Mutational analysis of a minibinder against a DUF3085 domain-containing protein

The target is a DUF3085 domain-containing protein from Pseudomonadota.

Target sequence: MDSRDADICKEIGQLLYDAAPAGSHSIVMRAQLADDDDQAKFEFDAVAENGDSSWFLGSAGLNSRLLELLVEHRRFFVSQNQPKWKLFILVVDVDKGRFSLELKYD

Starting binder sequence: MKRKKVLIKAILYRDEDGEVAIDFEVLNAPDVKLRVDADQYGDYIFIAIYALDKKAVASYVLPLSSLDKPVELDIEVEEEEN

All structures and binding changes described here are computed predictions, not measurements.

In round 1, the V26I/A48E variant is built from the starting design, the first incumbent, and is predicted to be the weaker binder. Binder Ala48 in strand 4 originally rests against target Leu57, while binder Val26 in strand 2 has no stable contact. The variant cannot be placed reliably on the target. A carboxylate beside leucine may be unfavorable, but the two mutations are not separated.

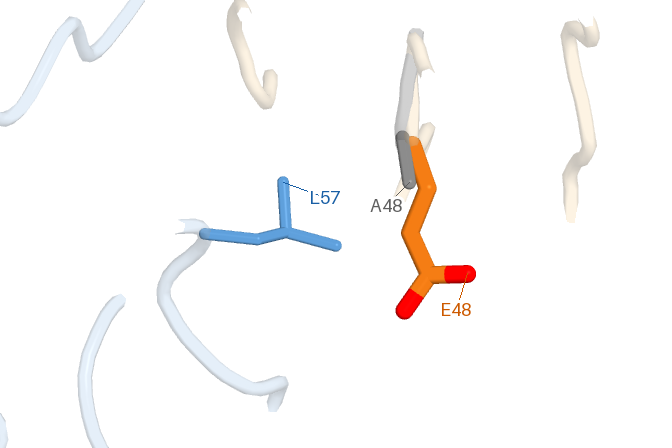
A48E near target Leu57, with the old side chain in gray, the new one in orange and the target in blue. Each close-up shows one of several predicted models, with close polar atoms joined by dashes; only those that persist from model to model count as bonds in the text.

In round 2, S59Y is expected to make the binder less potent at binding than the incumbent. Binder Ser59 in strand 5 pairs its backbone with that of target Phe42 and hydrogen bonds to target Asn63. Tyrosine yields no dependable binding mode, suggesting that a ring does not fit where the backbones meet.

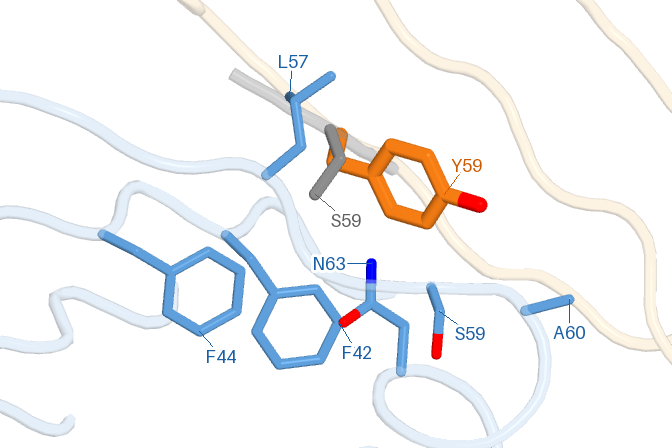
S59Y with target Phe42, Phe44, Leu57 and Asn63.

In round 3, the binder carrying Y44H/V77K shows a predicted loss of affinity. In the incumbent, Tyr44 in strand 4 lies against the target's helical Ser64 and Leu67, and binder Val77 in strand 6 grazes target Lys41. A new lysine might repel that residue, although the modelled complex is too uncertain to show this.

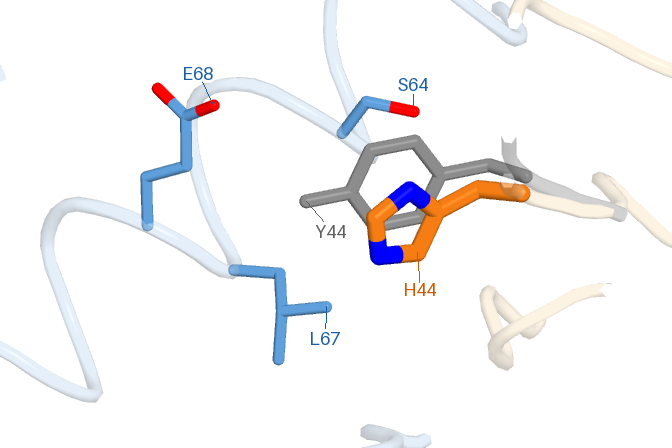
Y44H with target Ser64, Leu67 and Glu68.

In round 4, association of the Y41K/V61Y variant is computed to be disfavored. Binder Tyr41 in strand 3 normally covers target Ala60 and Gly61. Binder Val61 in strand 5 pairs with the target backbone at Ala40 and nestles among target Phe42, Asn63 and Ser64. The variant finds no convincing placement, which could reflect lost aromatic packing, crowding by the new tyrosine, or both.

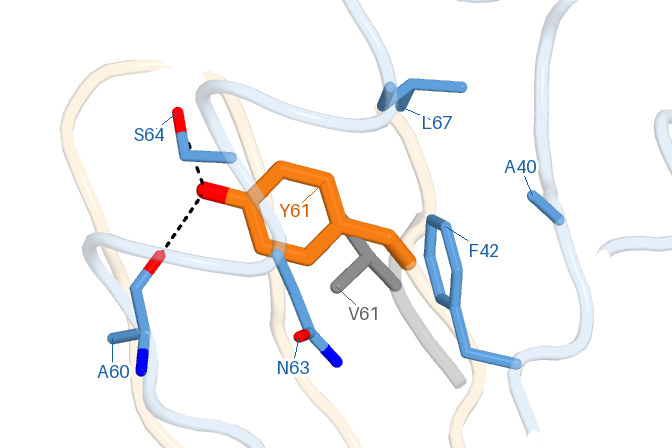
V61Y with target Ala40, Phe42, Asn63 and Ser64.

In round 5, the Y44H/I75L variant is predicted to be a far stronger binder, and it becomes the incumbent. Binder His44 hydrogen bonds to target Ser64, where tyrosine offered only packing. That serine also gains contact with binder Tyr41 and loses it with binder Val61. The smaller polar ring may suit this helix surface. Binder position 75 in strand 6 has no stable contact before or after, but it could act indirectly, so the gain belongs to the pair.

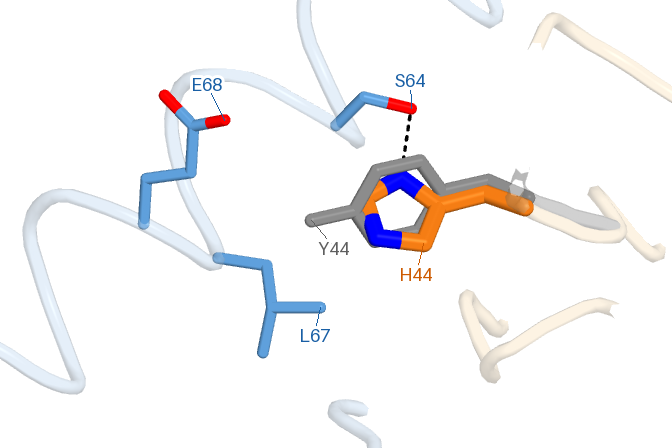
Y44H with target Ser64, Leu67 and Glu68.

In round 6, R3D/S59F is expected to make binding far less potent. The mutations replace binder Arg3 in strand 1, which leans on target Trp55, and binder Ser59, the partner of target Asn63. No reliable complex emerges. The result again fits a lack of room for a ring at binder position 59, though R3D may contribute.

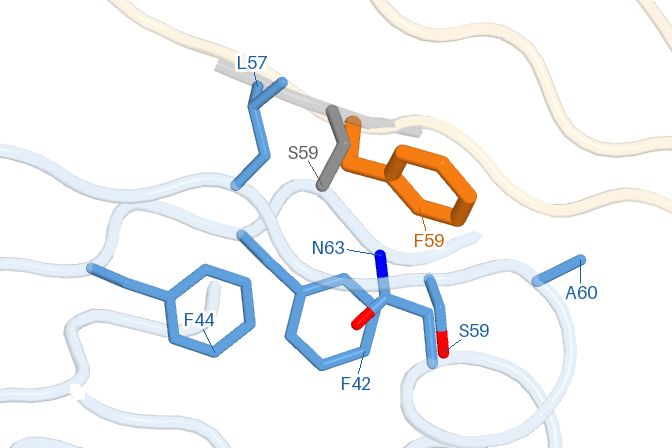
S59F with target Phe42, Phe44, Leu57 and Asn63.

In round 7, the binder carrying V77Y shows a modelled loss of affinity. Binder Val77 only brushes target Lys41, and tyrosine does little more, skimming target Lys41 and Glu43. These marginal contacts do not explain the loss.

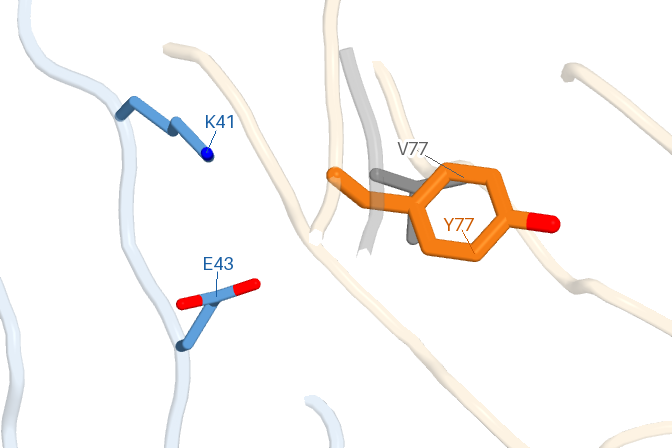
V77Y with target Lys41 and Glu43.

In round 8, association of the V57K variant is predicted to be strongly favored, making it the incumbent. Binder Lys57 in strand 5 keeps valine's contacts with target Trp55 and Leu57 and also reaches target Phe56. Its long aliphatic stem probably suits this hydrophobic patch while leaving the amine solvated. Elsewhere, target Lys41 trades a backbone hydrogen bond with binder Glu76 for one with binder Asp74, which also forms a salt bridge to it. Binder Val61 loses contact with target Phe42.

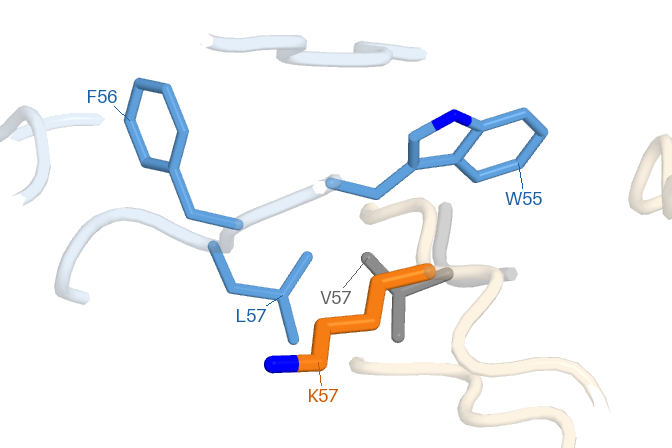
V57K with target Trp55, Phe56 and Leu57.

In round 9, the A58S variant is computed to bind neither more strongly nor more weakly, and it is not retained. Binder Ala58 in strand 5 lightly touches target Lys41, Phe42, Glu43 and Leu57. Serine adds a hydrogen bond to the backbone of target Phe42, which may only repay the cost of removing water from the hydroxyl.

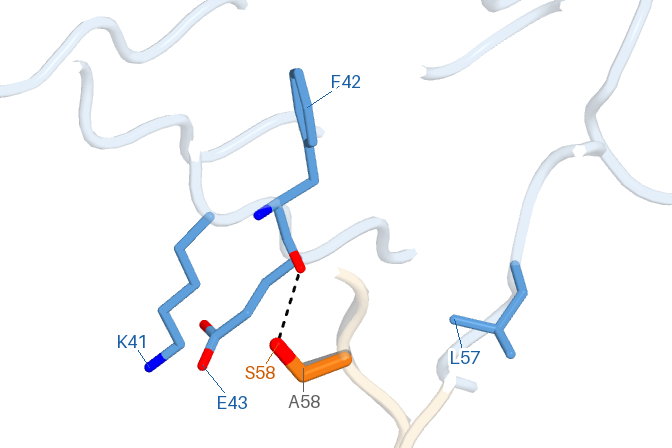
A58S with target Lys41, Phe42, Glu43 and Leu57.

In round 10, H44K/Y60W is expected to render binding less potent. The incumbent's His44 sits against target Leu67, whereas lysine scarcely reaches target Ser64 and Leu67. Binder position 60 in strand 5 contacts target Lys41 with either ring. Looser packing on the helix is a possible cause, but this round cannot apportion the loss.

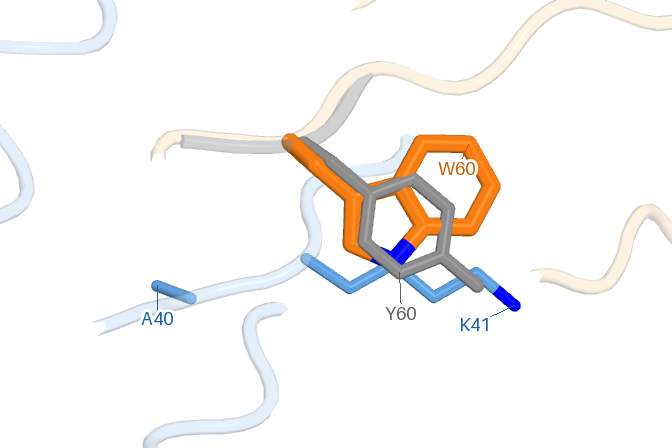
Y60W with target Ala40 and Lys41.

In round 11, the binder carrying A48L/D74H shows a predicted drop in affinity. Binder Leu48 makes fuller contact with target Leu57 than alanine does. Binder His74 hydrogen bonds to target Lys41 and lies against it, but the aspartate's salt bridge is gone. Losing that charge pair plausibly outweighs the added packing.

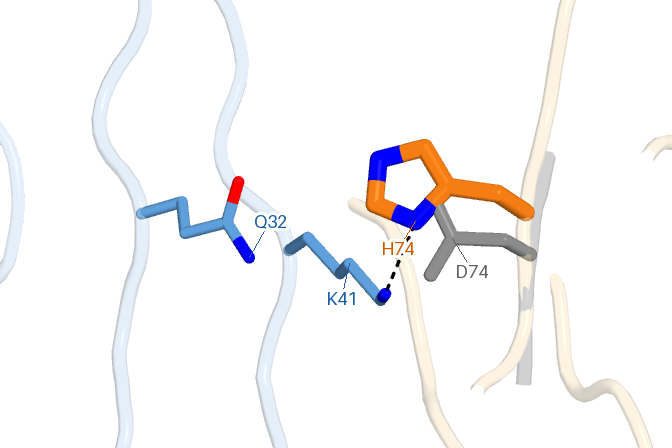
D74H with target Gln32 and Lys41.

In round 12, modelled association of the K57D variant is disfavored relative to the incumbent. Binder Asp57 retains target Leu57 but gives up target Trp55 and Phe56. A short carboxylate appears poorly suited to this aromatic surface, and contacts gained by binder Ala48 and Val61 do not compensate.

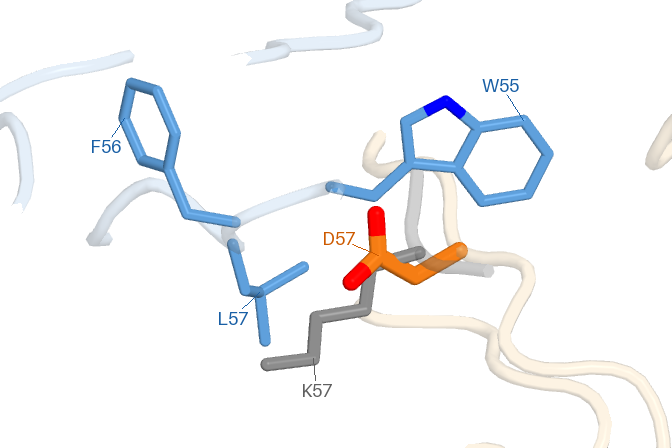
K57D with target Trp55, Phe56 and Leu57.

In round 13, the D39V/A58S variant is predicted to bind about as strongly as the incumbent, which stays. Binder position 39 in strand 3 has no consistent target contact as either residue. Binder Ser58 again bonds to the backbone of target Phe42 without evident benefit.

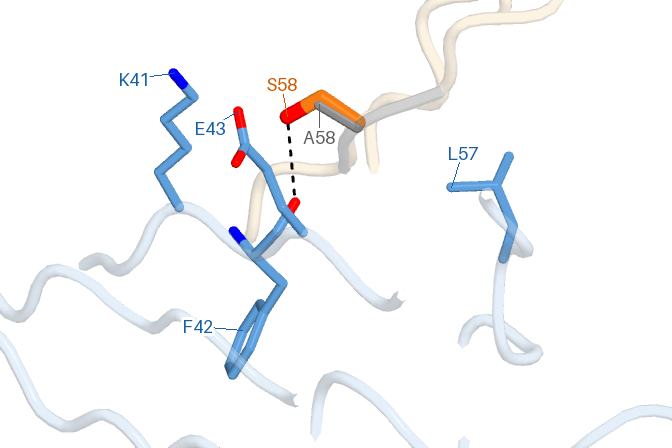
A58S with target Lys41, Phe42, Glu43 and Leu57.

In round 14, A48L/A56G is expected to leave binding about equally potent, and it is not kept. Binder Leu48 settles against target Leu57, while glycine at binder position 56 in strand 5 loses most of alanine's contact with target Trp55. That tryptophan gains a hydrogen bond with binder Glu78. These effects may cancel, and the tolerance of leucine here points toward D74H as the liability in round 11.

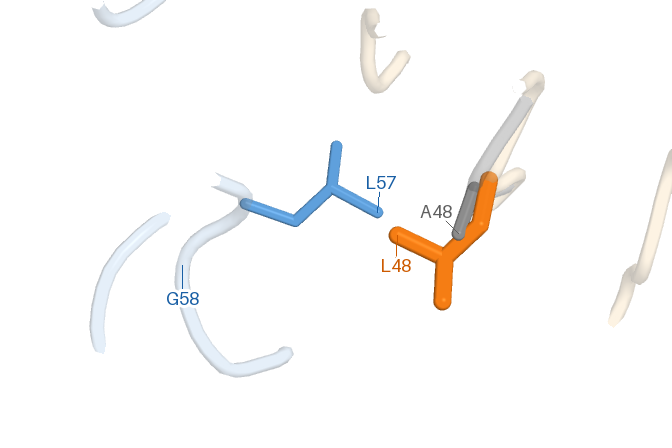
A48L with target Leu57 and Gly58.

In round 15, the binder carrying F46Y/L75V shows essentially no change in computed affinity and is set aside. Binder Tyr46 in strand 4 preserves phenylalanine's packing with target Ser59, Ala60 and Asn63 and adds a hydrogen bond to the backbone of target Gly58. Binder Val75 loses leucine's faint contact with target Lys41. The shared ring seems to matter more than the added hydroxyl.

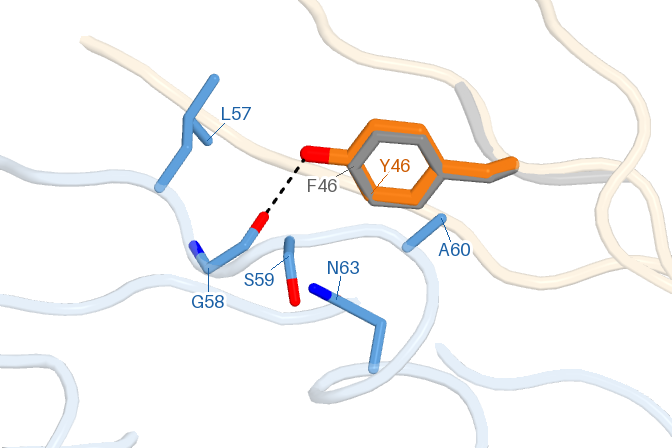
F46Y with target Gly58, Ser59, Ala60 and Asn63.

In round 16, association of the binder carrying Y60W alone is predicted to be disfavored. Both rings lie against target Lys41, so the contacts leave the loss unexplained. This mutation could account for round 10, leaving the effect of H44K unresolved.

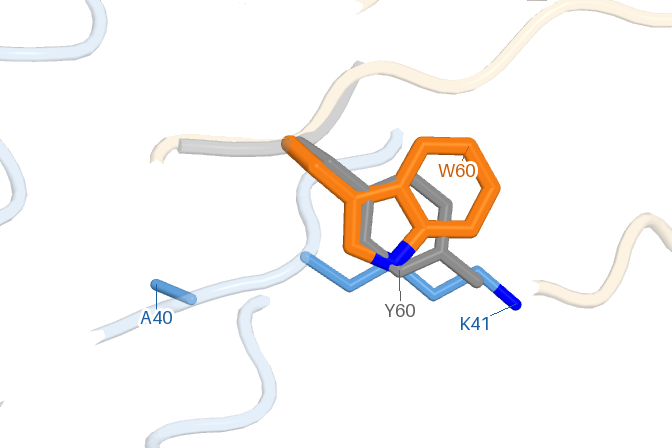
Y60W with target Ala40 and Lys41.

In round 17, the A56L/Y60F variant is modelled as a far weaker binder. The incumbent's Ala56 and Tyr60 contact target Trp55 and Lys41, respectively, but the variant has no trustworthy bound arrangement. Leucine may crowd the tryptophan, or the tyrosine hydroxyl may matter.

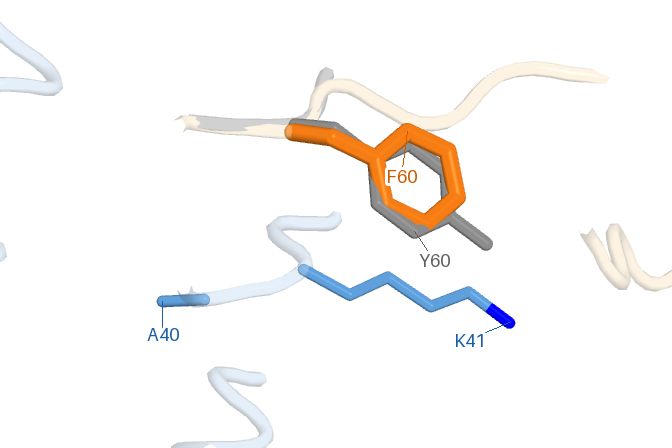
Y60F with target Ala40 and Lys41.

In round 18, D39V/Y50E is expected to render binding more potent, and the variant becomes the incumbent. Binder Val39 now just reaches target Ala60, while binder Glu50 in strand 4 gives up tyrosine's contact with target Leu57. The neutral result in round 13 hints that Y50E contributes, but it is not tested alone, and the contacts do not explain the gain.

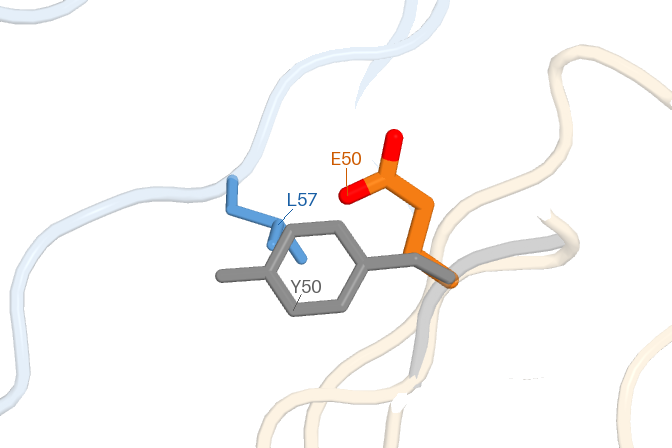
Y50E with target Leu57.

In round 19, the binder carrying S59T shows a large predicted loss of affinity. Binder Thr59 keeps the backbone pairing with target Phe42 but touches target Asn63 without hydrogen bonding to it. Nearby packing shifts: binder Phe46 exchanges target Ser59 for Ser64, and binder Val61 exchanges target Asn63 and Leu67 for Phe42. Even one added methyl group seems to disturb this site.

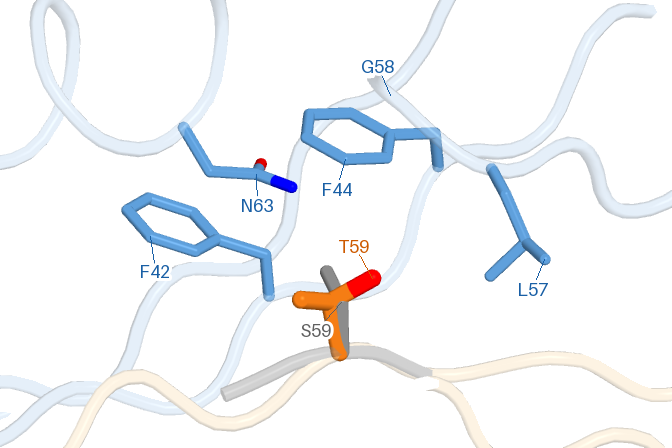
S59T with target Phe42, Phe44, Leu57 and Asn63.

The best design is that of round 18. It carries D39V/Y44H/Y50E/V57K/I75L, has a confidently modelled interface and is predicted to bind far better than the starting design.

Final binder sequence: MKRKKVLIKAILYRDEDGEVAIDFEVLNAPDVKLRVDAVQYGDHIFIAIEALDKKAKASYVLPLSSLDKPVELDLEVEEEEN

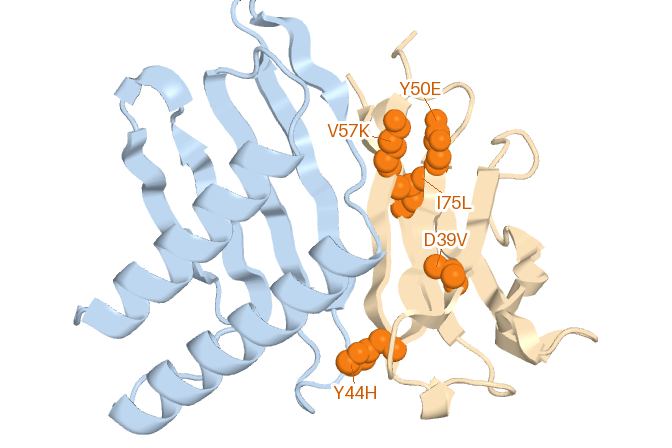
The final complex, with the target in pale blue, the binder in pale orange and side chains that differ from the start as orange spheres.

The predictions favor a binder whose strand 5 pairs with the target backbone, joining binder Ser59 to target Phe42 and binder Val61 to target Ala40. Binder position 59 is best left as serine, which is small and hydrogen bonds to target Asn63. At binder position 57, a long lysine spanning target Trp55, Phe56 and Leu57 is preferred to valine or aspartate. The target helix is covered by binder Val61 and the rings of binder Tyr41, His44 and Phe46, with tyrosine apparently tolerated at 46. Target Lys41 is best met by binder Tyr60 and, probably, an acidic side chain at binder position 74, while binder Leu62 and Pro63 rest on the target loop at Gln39 and Asp38.

On the binder, the predictions argue against enlarging Ser59 and against aspartate at 57, tryptophan at 60 and tyrosine at 77. Glutamate at 48, leucine at 56, tyrosine at 61 and lysine at 77 are also suspect, though each appears only alongside another mutation. Extra hydrogen bonds to the target backbone from binder positions 46 and 58 bring no evident predicted gain.